Scientist: The target is a type II toxin-antitoxin system HicB family antitoxin from Chloroflexota: MKLYNIRLNLEWDEASQTYSVTSPDVPEMFTFGRNLAEIQRNVQEAVELLLEVLDERGETRPVALQPFESTELMLPVPA

The starting nanobody, numbered sequentially along its chain, is: DVQLVESGGGLVNPGGSLRLSCAASGRIDSINAVGWFRQAPGKEREFVVAIRRDGSILDAVSLEGRFTISRDNAKNTVYLQINSLRPEDTAVYYCASTGRPVPPGIIVERAFDYWGQGTLVTVSS

Folding the sequences together gives this model.
Amino acid sequence: MKLYNIRLNLEWDEASQTYSVTSPDVPEMFTFGRNLAEIQRNVQEAVELLLEVLDERGETRPVALQPFESTELMLPVPA
Amino acid sequence: DVQLVESGGGLVNPGGSLRLSCAASGRIDSINAVGWFRQAPGKEREFVVAIRRDGSILDAVSLEGRFTISRDNAKNTVYLQINSLRPEDTAVYYCASTGRPVPPGIIVERAFDYWGQGTLVTVSS
């Protein structure tokens, strides 16, 4: 399975009842999500948009967005 | 072939307010979103707020609602109202636009193709 492994910083906002989502590995990305499932979908969509733009411009992917293959997966499970 | 020109920056006292303007020209019918970004001295540029063609607004949660975006379609101008200014708001503020679709809840800075020159906001201490 080919994967990207990026770190996410989540900051809860009481007013909007959402997490603000950023990444030190992809500093250009900002997204939001109410729960982990929404965060995962939005992060994937943001990464796909960034890669599309980089490909159109012929620019190199950041290190964190170079895919790796794994037969193991670490899955965060909500408590 | 979209041109953006920011204005309205300056020196202000803490607790004050400023309104920044972003005047758009050229192929303005191609704009799907206009966003404000800022870069404080020694820091990475960061997202502030954006308005999409349909009028919906995306804002950075950490700014606590002190930054309000609005649009005047007759003047092809987007505004950023900054209230309750703090010294940490000192930065060069950039207006940027994209002709790409902007999905709800997602900002990717690299997807903004057109950028203004920036306007400096300095909040004195």

All structures and binding effects here are computed, not measured.

What does R100Y+A111V, in the binder's CDR3, do?

Colleague: Predicted affinity falls, so the starting design remains the incumbent. Y100 still lies against target V53, but offers target E56 only a hydrogen bond where arginine makes a salt bridge. V111 meets target L49 as alanine does, while binder R110 stops resting against target R57. Losing the charge pair may be the cost, though neither replacement is tested alone.

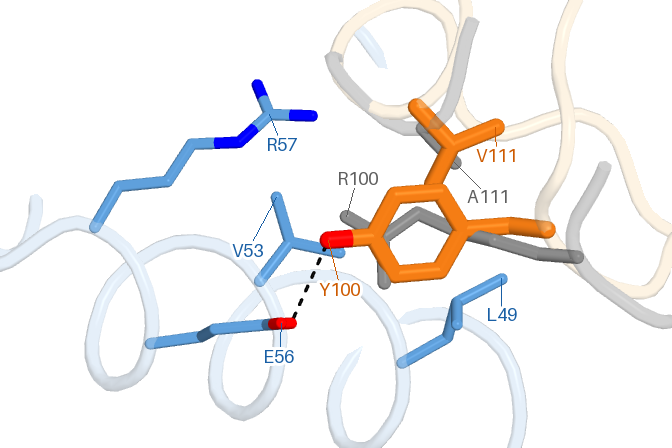
R100Y+A111V with target L49, V53, E56 and R57; old side chains are gray, new ones orange and target residues blue. Only one of the repeated predictions is pictured each time, with dashes for its possible hydrogen bonds; the discussion ignores those that don't recur across predictions.

Scientist: And P103T, in the same loop?

Colleague: Predicted affinity holds about level, and the incumbent stays. Proline rests against E45 on the target's helix, whereas threonine only grazes it, which suggests this contact contributes little.

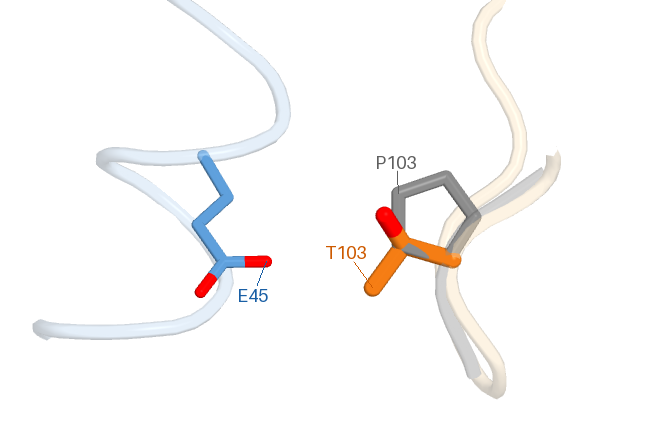
P103T beside target E45.

Scientist: What about D59E+R110V+D113R, spanning CDR2 and CDR3?

Colleague: Predicted affinity falls sharply, and the mutant is dropped. It cannot be placed reliably on the target, so only the old contacts offer clues. Binder R110 forms salt bridges with target E28 and E59 and lies along L50 and L54, while binder D113 pairs with target R57. Valine lacks that reach and charge, and R113 could repel R57. Binder D59, which just brushes target F32, seems a less likely cause.

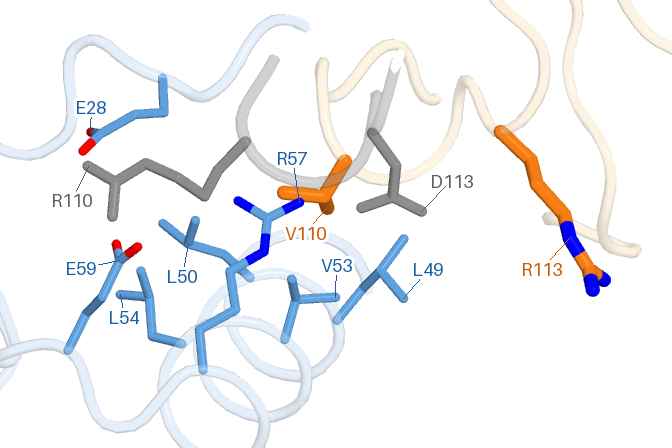
R110V and D113R with target E28, L50, L54, R57 and E59.

Scientist: How does I106G+E109D+D113L, all in CDR3, fare?

Colleague: There is a steep fall in predicted affinity, with no dependable model of the complex, so the incumbent stands. Glycine removes the side chain that I106 sets against target N42, E45 and A46, and leucine cannot keep D113's salt bridge to target R57. Binder E109 bonds to target E28 backbone to backbone, which aspartate could in principle preserve.

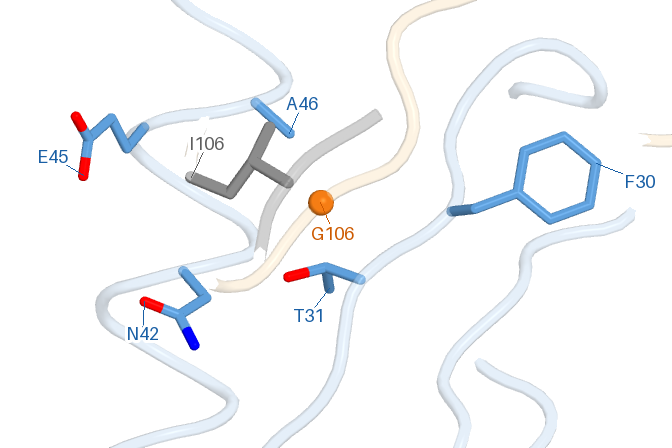
I106G, overlaid on the incumbent's pose, with target F30, T31, N42, E45 and A46.

Scientist: What happens with G99T, early in CDR3?

Colleague: Predicted affinity rises, and this mutant becomes the incumbent. Neither residue has a lasting contact with the target, but binder R110 now also leans on target V53. Threonine allows fewer backbone shapes than glycine, so it may help indirectly by steadying the loop.

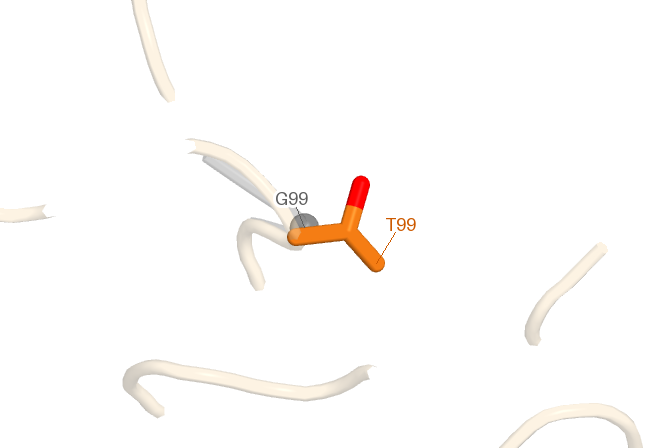
G99T, with no target residue near enough to show.

Scientist: And I28T+L58N+G105N, one replacement in each CDR?

Colleague: Together they raise predicted affinity, and all three carry forward. G105's backbone hydrogen bond to target T31 gives way to a backbone-to-backbone bond between N105 and target F32, against which the asparagine also rests. Binder N58 keeps leucine's contact with target F32 but loses F30, and binder position 28 makes no stable contact either way. A better fit along the target's strand may outweigh a new approach between like charges, binder D59 and target D13, but the credit cannot be divided.

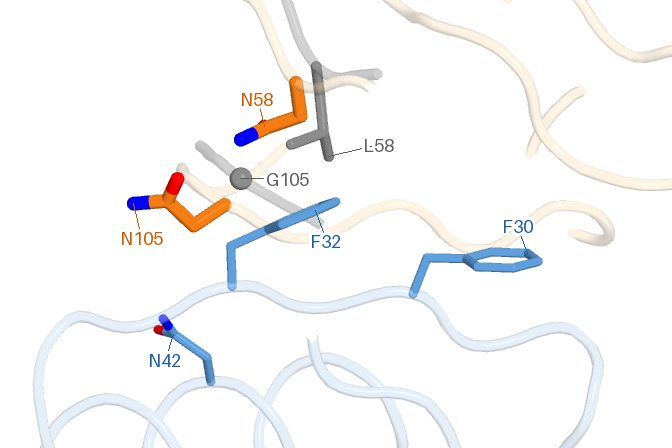
G105N and L58N with target F30, F32 and N42.

Scientist: What comes of N32Y+R52H, in CDR1 and CDR2?

Colleague: Little changes in predicted affinity, so neither is kept. Neither position engages the target steadily, before or after. Binder N105 does trade its contacts with target F32 for a backbone hydrogen bond to T31, and binder R110's charge moves away from target R57. These shifts may be minor, or may cancel.

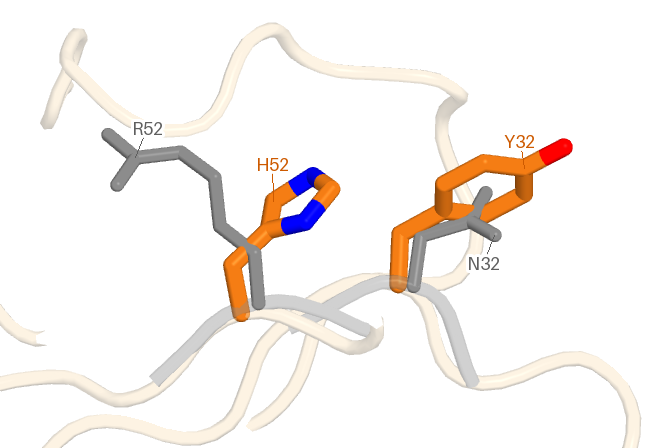
N32Y+R52H, with no target residue within drawing range.

Scientist: How about D29F+P101R, in CDR1 and CDR3?

Colleague: Predicted affinity is essentially unchanged, and the incumbent remains. Like the residues they replace, the new aromatic ring and positive charge find no lasting partner on the target.

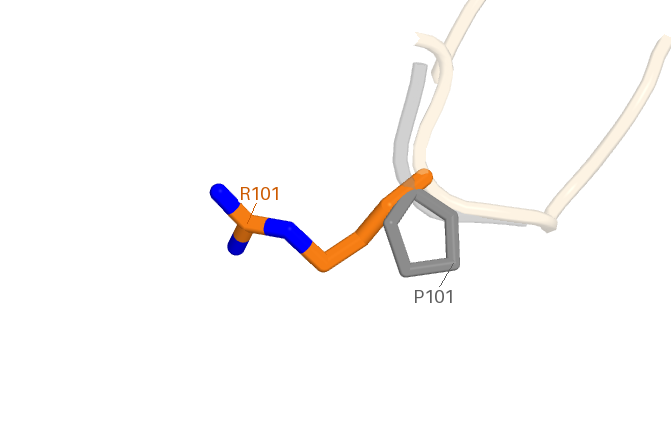
P101R, with no target residue close enough to appear.

Scientist: What does P103V+E109K do within CDR3?

Colleague: It brings a rise in predicted affinity and becomes the incumbent. The contacts don't explain why: V103 skims target E45, as proline does by this stage, and K109 keeps the same backbone pairing and contact with target E28. Swapping a negative charge for a positive one beside that glutamate plausibly helps, though E109K is not isolated.

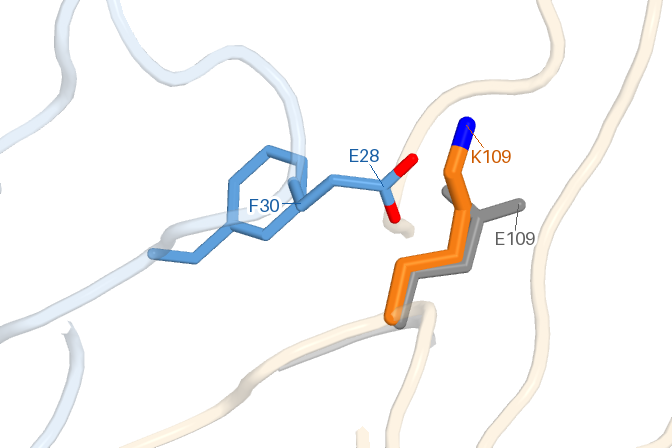
E109K with target E28 and F30.

Scientist: And R100P+I107T+R110S, in that loop too?

Colleague: Predicted affinity falls far below the incumbent's, and the mutant, which has no reliable placement, is discarded. Removing both arginines takes away the salt-bridge partners of target E56, E28 and E59. Threonine offers target F30 less hydrophobic surface than I107 does, and proline may distort the loop. Any of these could contribute.

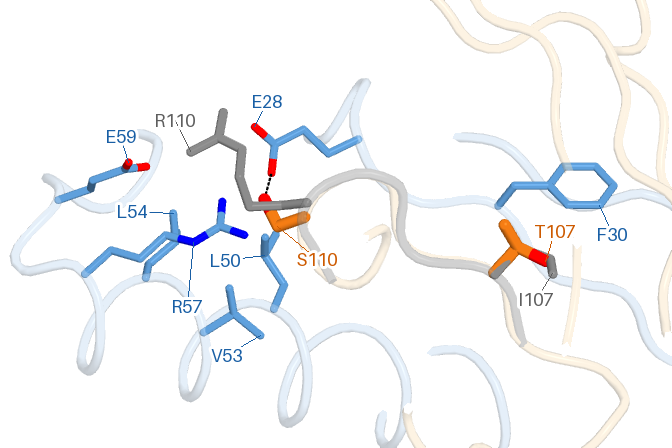
R110S and I107T with target E28, F30, L50, V53, L54, R57 and E59.

Scientist: What about N105Y alone?

Colleague: Predicted affinity falls heavily, so N105 stays. The contacts give no clear reason, since tyrosine retains the backbone pairing and contact with target F32 and even adds a backbone hydrogen bond to T31. Perhaps a bulky ring is awkward here, or the loop prefers a backbone shape that glycine and asparagine adopt more easily.

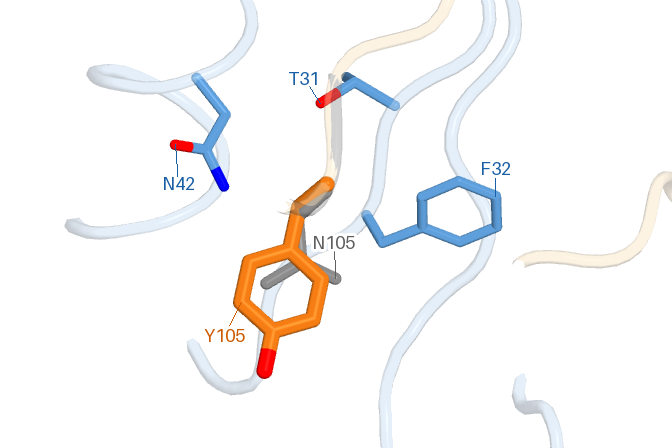
N105Y with target T31, F32 and N42.

Scientist: How does D59T+R110K, in CDR2 and CDR3, compare?

Colleague: It roughly matches the incumbent in predicted affinity and is not adopted. Lysine keeps the salt bridge to target E59, the backbone hydrogen bonds to E28 and R57, and the contacts with L50 and L54. It gives up the E28 salt bridge and no longer lies against V53 or R57. Binder T59, meanwhile, removes a negative charge near target D13. Either lysine is an adequate substitute or a gain offsets a loss.

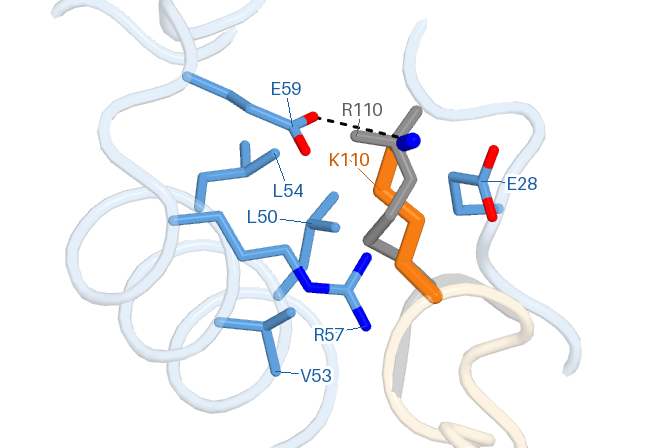
R110K with target E28, L50, V53, L54, R57 and E59.

Scientist: What happens with the consecutive CDR3 replacements I106T+I107F+V108R?

Colleague: A large fall in predicted affinity leaves the incumbent in place, and no trustworthy bound arrangement emerges. Binder V108 normally nestles among target A46, L49 and L50, a hydrophobic patch probably ill suited to a long, charged arginine. T106 also brings less nonpolar surface to that helix, and F107 adds bulk where the binder pairs with target F30. Their effects cannot be separated.

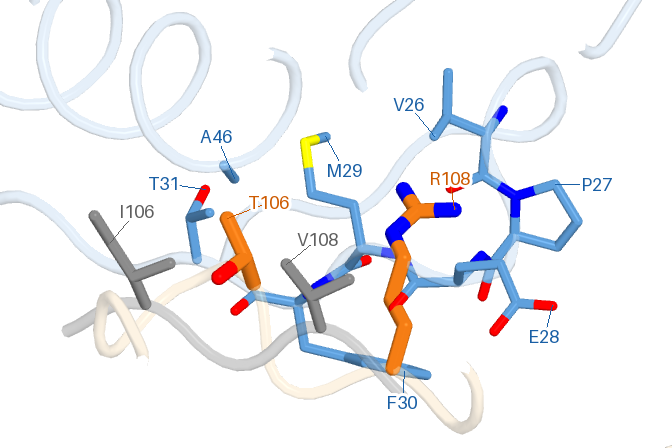
V108R and I106T, overlaid on the incumbent's pose, with target E28, M29, F30, T31 and A46.

Scientist: And N58Y+I107Y+A111Q, across CDR2 and CDR3?

Colleague: Predicted affinity again falls sharply, and none is retained. In the incumbent, N58 touches target F32, I107 touches F30 and A111 touches L49. Each replacement is larger, so crowding is a reasonable guess, but the mutant's position on the target is too uncertain to confirm it.

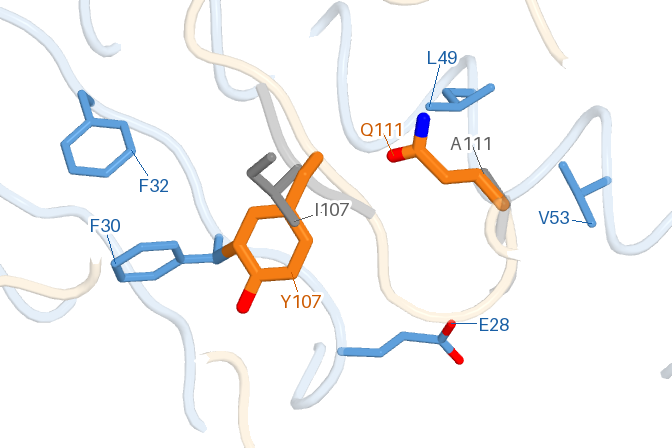
I107Y and A111Q with target E28, F30, F32, L49 and V53.

Scientist: What is the effect of N105H+F112Q, in CDR3?

Colleague: The fall in predicted affinity is steep, so the incumbent holds. Histidine, like tyrosine, keeps the contacts with target F32 and adds a backbone hydrogen bond to T31. Q112 only brushes target R57, as phenylalanine does, but binder R110 no longer rests on R57. A ring at 105 may again be unwelcome, or F112 may be needed to support the loop.

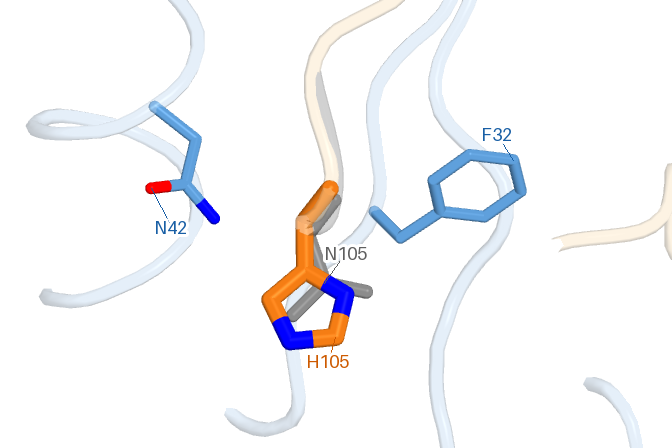
N105H with target F32 and N42.

Scientist: What does I106L do on its own?

Colleague: Predicted affinity falls a long way, and I106 is kept. Leucine still meets target E45 and A46, but exchanges N42 on the helix for T31 on the strand. The two side chains are equal in size and similarly hydrophobic, so shape probably matters: isoleucine branches nearer the backbone, which may fit this site better and favor an extended chain.

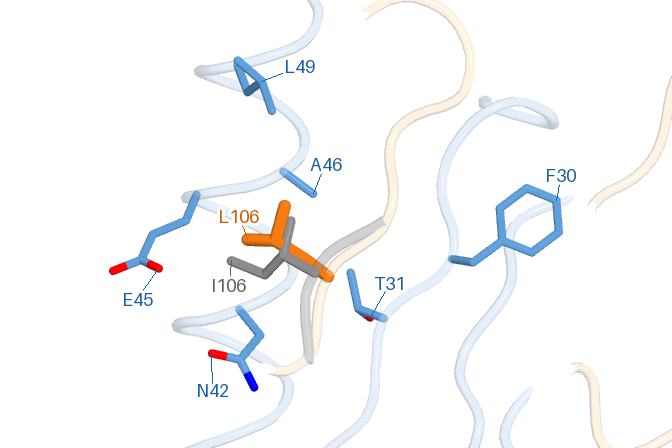
I106L with target F30, T31, N42, E45, A46 and L49.

Scientist: Which design comes out best overall?

Colleague: The incumbent, carrying I28T+L58N+G99T+P103V+G105N+E109K, has a confidently modelled interface and a predicted affinity far above the starting design's. Its sequence is: DVQLVESGGGLVNPGGSLRLSCAASGRTDSINAVGWFRQAPGKEREFVVAIRRDGSINDAVSLEGRFTISRDNAKNTVYLQINSLRPEDTAVYYCASTTRPVVPNIIVKRAFDYWGQGTLVTVSS

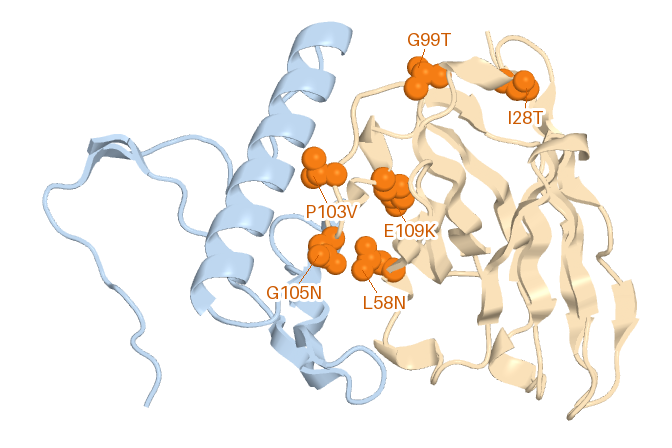
The whole final complex, with the target pale blue, the binder pale orange and side chains that differ from the start as orange spheres.

Scientist: So what does this target want from a binder?

Colleague: The predictions favor a CDR3 that pairs its backbone with the target's, through binder 105, 107 and 109 to target F32, F30 and E28, while setting hydrophobic side chains against the helix. That means isoleucine at 106, with valine at 108 and alanine at 111 near target L49. Isoleucine at 107 covers target F30, helped by framework F47, while binder N58 meets target F32 and framework V61 meets target E11, D13 and S20.

They also favor complementary charges: binder R100 for target E56, a long positive side chain at 110 for target E28 and E59, and binder D113 for target R57. Threonine at 99 helps without a steady contact, and N105 and K109 belong to favorable combinations.

The clearest things to avoid are leucine at 106 and tyrosine at 105, each of which sharply lowers predicted affinity alone. With less certainty, the combined replacements argue against histidine at 105, aromatic bulk at 107, charge at 108, and short, uncharged side chains at 110.